# Nanobody design against a Streptomyces tetratricopeptide repeat protein

The target was a tetratricopeptide repeat protein from Streptomyces.

Target sequence: MIAQLQGDYQQAEDRYRASLTILVELGDRAGIARSYGQLGVLHTQQQGPADGVPYTLQALALELEVGRPPATSLFWLSRQRALLGDDAFRSLLDEQLPGQVVASIMEVTQPQDEPPPDDQSAAP

Starting nanobody, numbered sequentially along the chain: DVQLVESGGGLVQAGGSLRLSCAASGFTFSTSNMYWGRQAPGKGREWVSGIDAVIGRTAYASSVKGRFTISRDNAKNTLYLQMNNLKPEDTALYYCVKAWLRLTVENPSESDFGYWGQGTQVTVSS

The predicted pose of the binder on its target:
């Protein structure tokens, strides 16, 4: 069971990385953003939020660059922040981004006082 | 704290080879794009080469393409620069650089550079 699930995750990661190589060659920025977003989710679920953050940040950066809505990337950054805690999350951002950009991300990923209601429409 | 420690520099005759190493710590190396930069005497800093963290795509300044090879070993947190067919104009202080997040590793501007090491001197005699 556990070994089979790890093999399934590795297959998914291999597919996303192969797709990403092709999309970069084609210059398909929207596809690149989706692939980074998918890698962010995969790593967050399998290895932990710290491993997912760099991929989700890459997706966010591309979405902002090309003018696409960043809602999914911001959702996953907020979830990663909640799982990591503010200090660890900020430290990961500081590794990847200048301080002004880090401050902006911290502002838009602030925890809510109350989580969304538990119902059938809950995100992952 | 980000730490970048370069080594492998030295004096070499024109046409010779050197391999530079950069030991990295204090950050997640395997997800960071990395550059080599250099500064020749009396000149500004110049980007030399870059390597992407995710798919391993490499890029080179035109002056070194075909002669220099950038590589990384994520298991050892180490960045390398193999320099072949060295020329006197390659004489410079060579820096390991942890880049800010970017889509590409090609032709970065100075604002794309992040943390710099102290550098290792390469001197190519004619």
């Amino acid at each position: 069971m556990i070994a089979q699930l790890q093999g399934d995750y590795q297959q998914a990661e291999d597919r996303y990385r192969a797709s990403l190589t092709i999309l970069v060659e084609l210059g398909d920025r929207a596809g690149i953003a989706r692939s980074y977003g998918q890698l962010g989710v995969l790593h967050t679920q399998q290895q932990g939020p710290a491993d997912g953050v760099p991929y989700t940040l890459q997706a966010l950066a591309l979405e902002l660059e090309v003018g696409r809505p960043p809602a999914t990337s911001l959702f996953w950054l907020s979830r990663q922040r909640a799982l990591l805690g503010d200090d660890a999350f900020r430290s990961l951002l500081d590794e990847q981004l200048p301080g002004q950009v880090v401050a902006s991300i911290m502002e838009v990923t602030q925890p809510q006082d109350e989580p969304p209601p538990d119902d059938q429409s809950a995100a992952p | 704290d980000v730490q970048l420690v370069e080594s492998g520099g030295g004096l070499v005759q024109a046409g010779g080879s050197l391999r530079l190493s950069c030991a990295a710590s204090g950050f997640t190396f395997s997800t960071s794009n990395m550059y080599w930069g250099r500064q020749a005497p009396g000149k500004g800093r110049e980007w030399v080469s870059g390597i992407d963290a995710v798919i391993g795509r490499t890029a080179y300044a035109s002056s070194v393409k075909g002669r220099f090879t950038i590589s990384r070993d994520n298991a050892k947190n180490t960045l390398y620069l193999q320099m072949n067919n060295l020329k006197p104009e390659d004489t410079a202080l060579y820096y390991c650089v942890k880049a800010w997040l970017r889509l590409t590793v090609e032709n970065p501007s100075e604002s794309d550079f992040g943390y710099w090491g102290q550098g290792t001197q390469v001197t190519v005699s004619s």

All structures were computed, and every effect on binding was predicted from them rather than measured.

## 1. Phe27→Asn

Binder Phe27, in CDR1, rested against target Glu95. Our model estimated that Phe27→Asn boosted binding, and this candidate became the incumbent. Asn27 made a backbone hydrogen bond to Glu95, while binder Val2 and Thr28 gained packing against that glutamate. The smaller side chain may have let the loop settle closer.

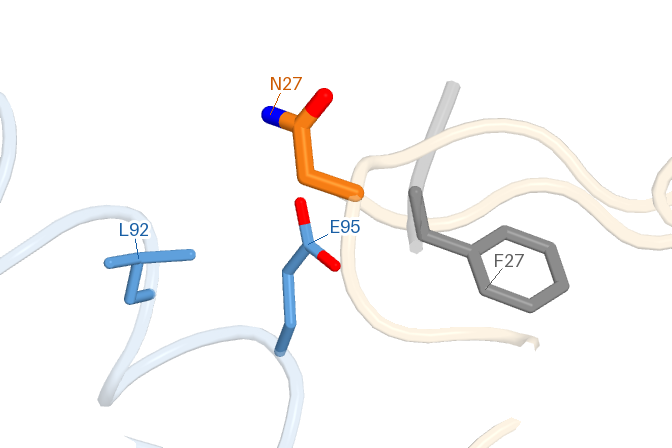
Phe27→Asn, with the old side chain in gray, the new one in orange, and target Leu92 and Glu95 in blue. Each close-up shows one of several predicted models, with close polar atoms joined by dashes; only those that persist from model to model count as bonds in the text.

## 2. Ile55→Val, Leu103→Phe

Binder Ile55 (CDR2) touched target Leu20, and binder Leu103 (CDR3) touched target Ile32 and Leu62. Predicted affinity came out about flat, so the incumbent stayed. Val55 reached target Leu20, Thr21 and Val24, while Phe103 traded leucine's partners for target Ala61. Gains and losses may have cancelled.

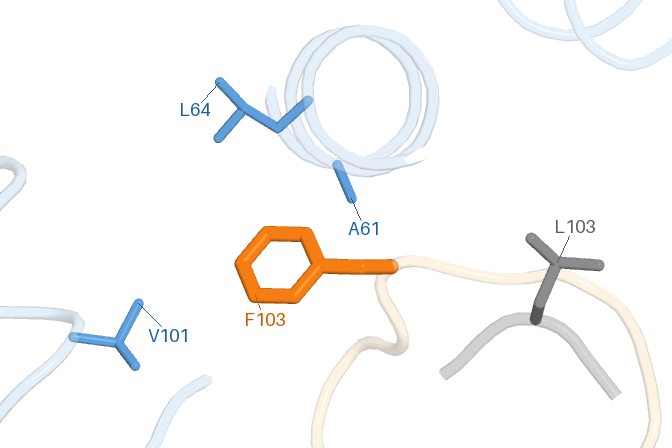
Leu103→Phe near target Ala61, Leu64 and Val101, with the old binder laid onto the new pose.

## 3. Thr31→Val, Arg102→Lys

Binder Thr31 (CDR1) lay against target Pro54 and Tyr55, and binder Arg102 (CDR3) grazed target Gln58. Compared with the incumbent, the pair was predicted to enhance affinity, and both mutations were kept. Neither position changed partners, but binder Lys98 gained a salt bridge to target Glu95. That bridge may have helped, as may valine's nonpolar surface, though neither mutation was tested alone.

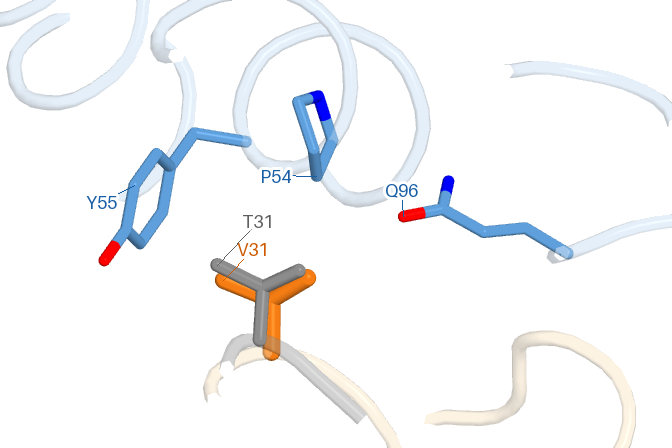
Thr31→Val beside target Pro54, Tyr55 and Gln96.

## 4. Ile55→Trp, Arg57→Phe, Tyr115→Ile

In the binder's CDR2, Ile55 contacted target Leu20, Thr21 and Val24, and Arg57 brushed the same valine. Binder Tyr115 (CDR3) hydrogen-bonded to the backbone of target Asp94 and leaned on Glu95. The candidate was expected to bind far more weakly than the incumbent and was dropped. No reliable pose emerged, so contacts could not explain the loss.

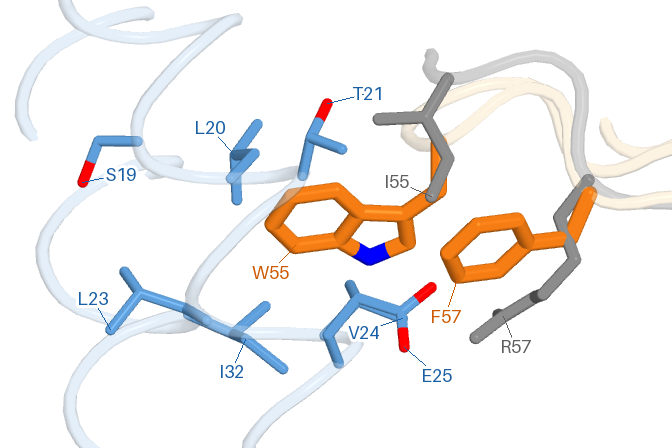
Ile55→Trp and Arg57→Phe laid onto the earlier design's pose, near target Leu20, Thr21 and Val24.

## 5. Asn27→Phe, Val54→Gly

Binder Asn27 made its backbone hydrogen bond to target Glu95, and binder Val54 (CDR2) touched target Tyr36. With these mutations, the modelled complex weakened greatly, and the incumbent stood. Phe27 undid the first candidate's contact gains, while Gly54 exchanged its packing for a backbone hydrogen bond to target Arg17. Both losses plausibly contributed.

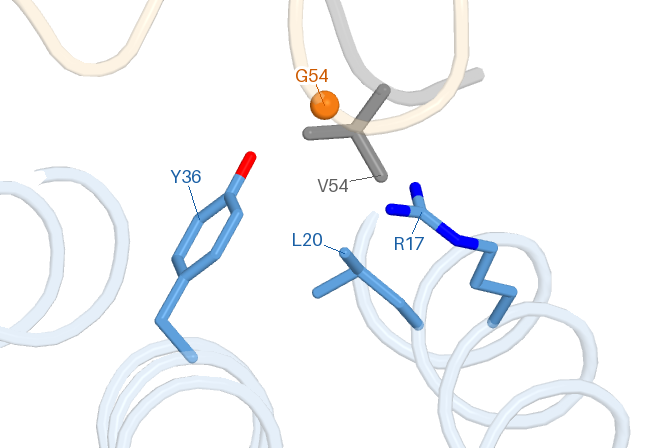
Val54→Gly with target Arg17, Leu20 and Tyr36.

## 6. Lys98→Gln

Binder Lys98 (CDR3) held target Glu95 through a salt bridge and a hydrogen bond to its backbone. The model estimated that Lys98→Gln diminished binding, so lysine stayed. Gln98 made neither interaction and scarcely reached the glutamate, suggesting that a long, positive side chain suited this acidic spot.

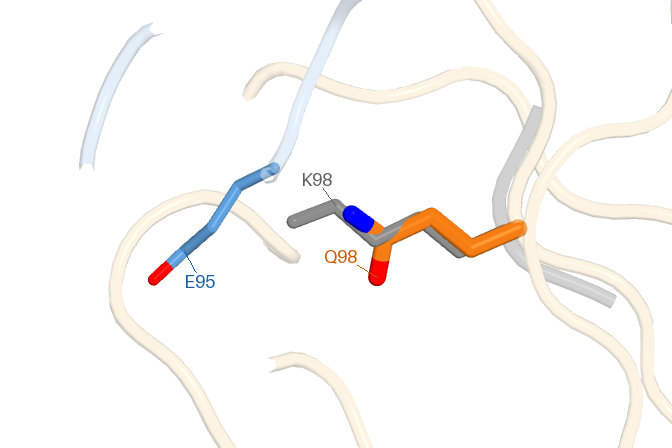
Lys98→Gln next to target Glu95.

## 7. Asn27→Pro, Lys102→Arg, Tyr115→Ala

Binder Asn27 and Tyr115 engaged the target's Asp94–Glu95 stretch, while binder Lys102 skimmed target Gln58. Predicted affinity went sharply down, and the candidate was set aside. Arg102 gained a backbone hydrogen bond to Gln58, but Pro27 lost its hydrogen bond and Ala115 made no lasting contact. The looser hold on the acidic stretch probably outweighed the gain.

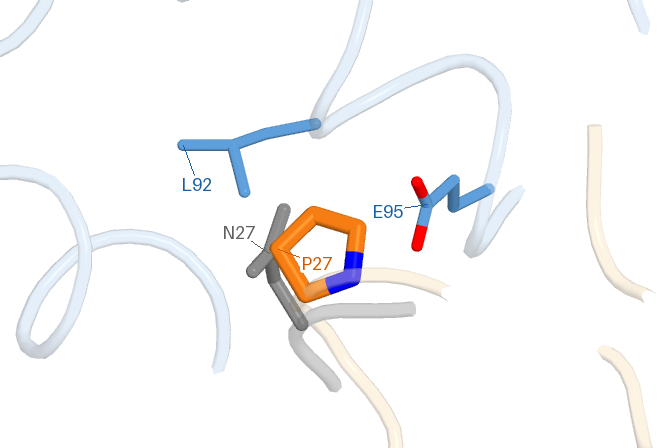
Asn27→Pro beside target Leu92 and Glu95.

## 8. Lys98→His, Trp100→His, Leu103→Met

In the binder's CDR3, Lys98 paired with target Glu95, Trp100 covered target Gln96, Leu97 and Pro98, and Leu103 met target Ile32 and Leu62. Relative to the incumbent, the trio was predicted to reduce affinity greatly and was discarded. His98 kept the hydrogen bond but lost the salt bridge, His100 kept the same partners, and Met103 added target Arg29. The lost charge and smaller ring were plausible causes.

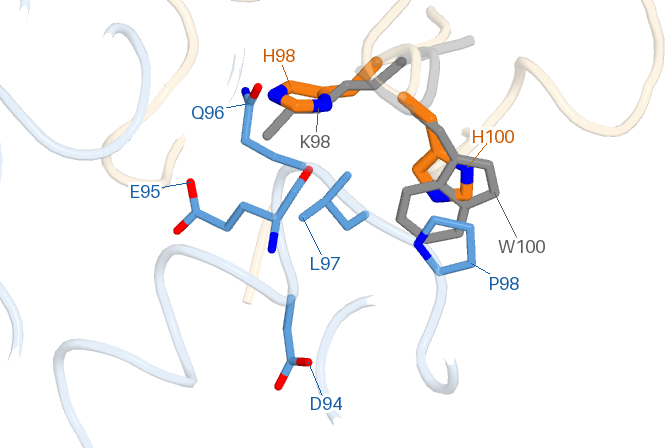
Trp100→His and Lys98→His along target Asp94 to Pro98.

## 9. Arg57→Tyr

Binder Arg57 had only a glancing contact with target Val24. The tyrosine candidate was expected to bind more weakly than the incumbent, so arginine remained. Tyr57 found no consistent partner. So small a contact change explained little, although losing a positive charge against an acidic target might have mattered.

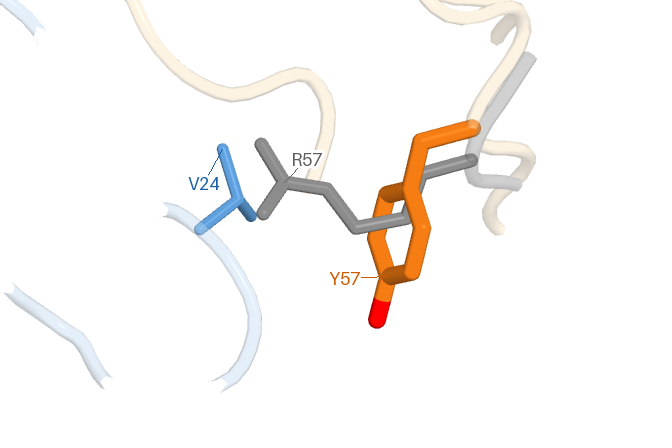
Arg57→Tyr near target Val24.

## 10. Asn27→Asp, Leu103→Arg

Binder Asn27 bonded to target Glu95, and binder Leu103 sat against target Ile32 and Leu62. Owing to these mutations, the computed complex weakened substantially, and neither was kept. Asp27 retained the backbone hydrogen bond but put a negative charge beside Glu95. Arg103 left Ile32 and approached the positive target Arg29. Repulsion at either site, or both, was the likely cost.

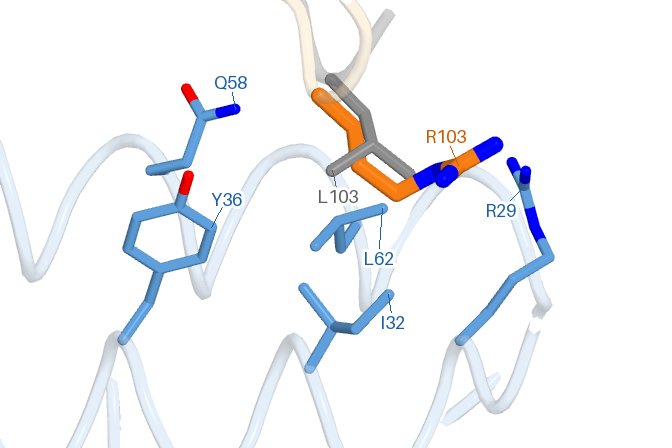
Leu103→Arg among target Arg29, Ile32 and Leu62.

## 11. Val54→Thr, Ile55→Val, Leu101→Ile

Binder Val54 touched target Tyr36, and binder Ile55 touched target Leu20, Thr21 and Val24. Binder Leu101 (CDR3) lay on target Leu57 and Gln58 and bonded backbone to backbone with Gln96. Our model estimated that the trio boosted binding, making it the incumbent.

Thr54 added a hydrogen bond to target Tyr36 and picked up Leu20, which Val55 released. Ile101 kept leucine's contacts and added packing against target Gln96 and Leu97. The new hydroxyl and broader packing may both have helped, but no single mutation could be credited.

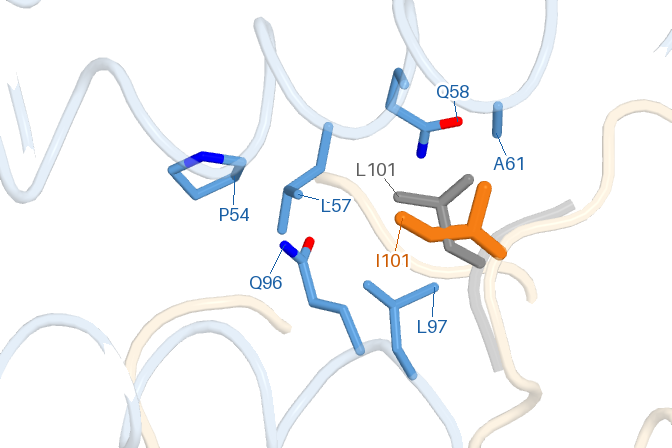
Leu101→Ile amid target Leu57, Gln58, Gln96 and Leu97.

## 12. Thr28→Val, Thr54→Ile, Val55→Gln

Binder Thr28 (CDR1) and Thr54 hydrogen-bonded to target Glu95 and Tyr36, respectively, and binder Val55 touched target Thr21 and Val24. Predicted affinity fell steeply, leaving the incumbent in place. Val28 lost stable contact, Ile54 met Tyr36 without a hydrogen bond, and Gln55 kept only Val24. Binder Asn27 also lost its bond to Glu95. Removing both hydroxyls probably contributed.

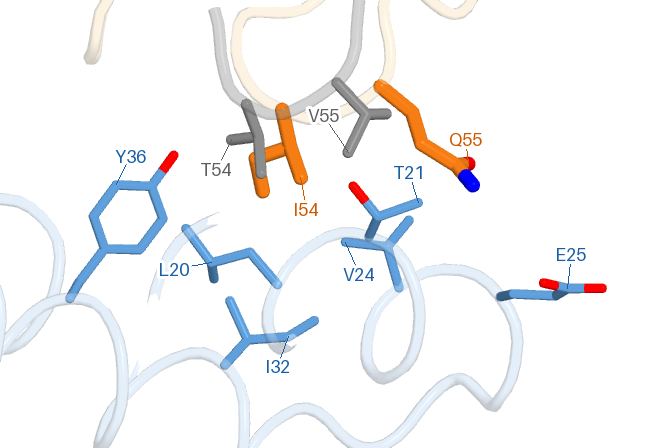
Thr54→Ile and Val55→Gln with target Leu20, Thr21, Val24 and Tyr36.

## 13. Trp100→Arg, Ile101→Leu, Leu103→Ile

Binder Trp100 and Ile101 together covered target Leu57, Gln58 and Gln96 to Pro98, while binder Leu103 met target Arg29, Ile32 and Leu62. Against the incumbent, these mutations were predicted to reduce affinity severely and were rejected. The model gave no dependable pose, so blaming the loss of tryptophan's packing would be only a guess.

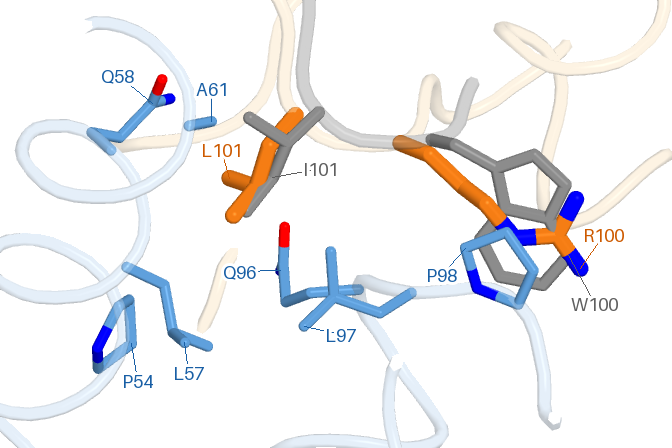
Ile101→Leu and Trp100→Arg with target Leu57, Gln58 and Gln96 to Pro98.

## 14. Thr28→Ala, Tyr115→Asn

Binder Thr28 hydrogen-bonded to target Glu95 through backbone and side chain, and binder Tyr115 bonded to the backbone of target Asp94. The candidate was expected to bind far more weakly than the incumbent and was not adopted. Ala28 touched target Pro54 and Gln96, and Asn115 hardly reached Glu95. Binder Asn27 gained contacts with target Asp51 and Leu92, apparently too little to replace the lost bonds.

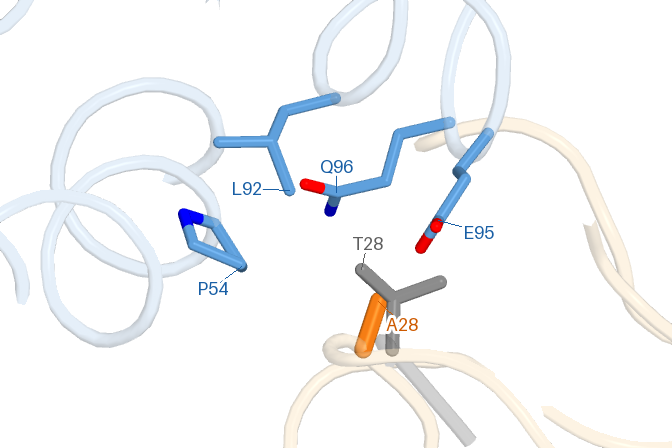
Thr28→Ala near target Pro54, Leu92, Glu95 and Gln96.

## 15. Trp100→Tyr

Binder Trp100 spanned target Gln96, Leu97 and Pro98. Owing to Trp100→Tyr, the modelled complex weakened, and tryptophan was retained. Tyr100 had the same partners, so the contacts alone gave no explanation. The larger indole ring may have covered them more fully.

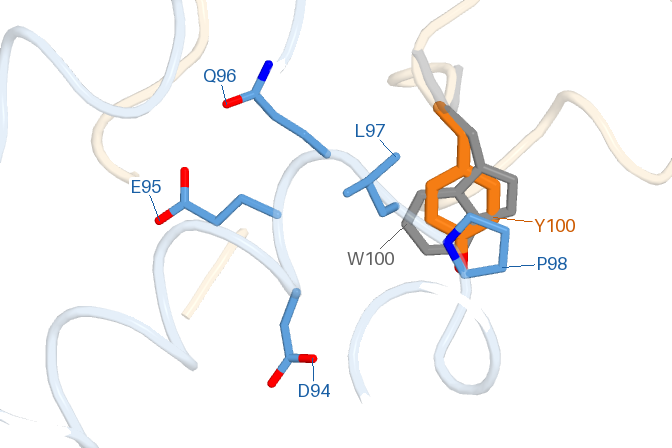
Trp100→Tyr along target Asp94 to Pro98.

## The final design and what the target favors

Candidate 11 was the best overall and was predicted to bind far better than the start. It carried Phe27→Asn, Thr31→Val, Val54→Thr, Ile55→Val, Leu101→Ile and Arg102→Lys.

Final sequence: DVQLVESGGGLVQAGGSLRLSCAASGNTFSVSNMYWGRQAPGKGREWVSGIDATVGRTAYASSVKGRFTISRDNAKNTLYLQMNNLKPEDTALYYCVKAWIKLTVENPSESDFGYWGQGTQVTVSS

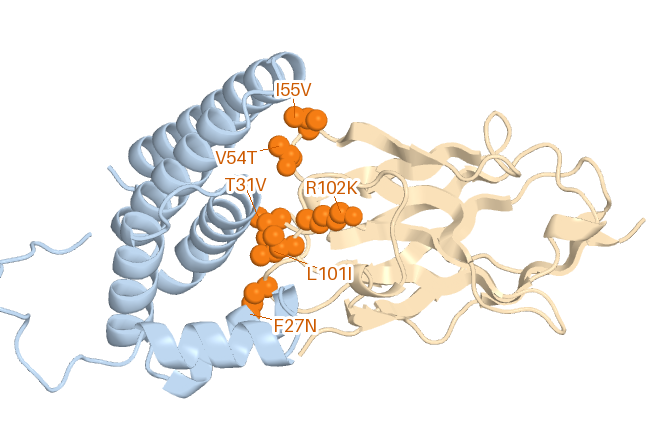
The whole final complex, with the target in pale blue, the binder in pale orange and the side chains that differ from the start as orange spheres.

The predictions favored a polar network around target Asp94 and Glu95, built from binder Asn27, the hydroxyl-bearing Thr28 and Tyr115, and the positive Lys98. The final model retained that lysine's hydrogen bond, though not its salt bridge. For packing, they favored the binder's broad Trp100 over target Gln96 to Pro98, with aliphatic side chains at binder positions 31, 101 and 103. In CDR2, the preferred combination was Thr54 bonded to target Tyr36, a compact hydrophobic residue at 55 and arginine at 57.

Single mutations supported the choices at binder positions 27, 57, 98 and 100, while the rest were inferred from combinations. The predictions argued against smaller rings at 100, removing hydrogen-bonding partners of target Asp94 and Glu95, and placing like charges beside target Glu95 or Arg29.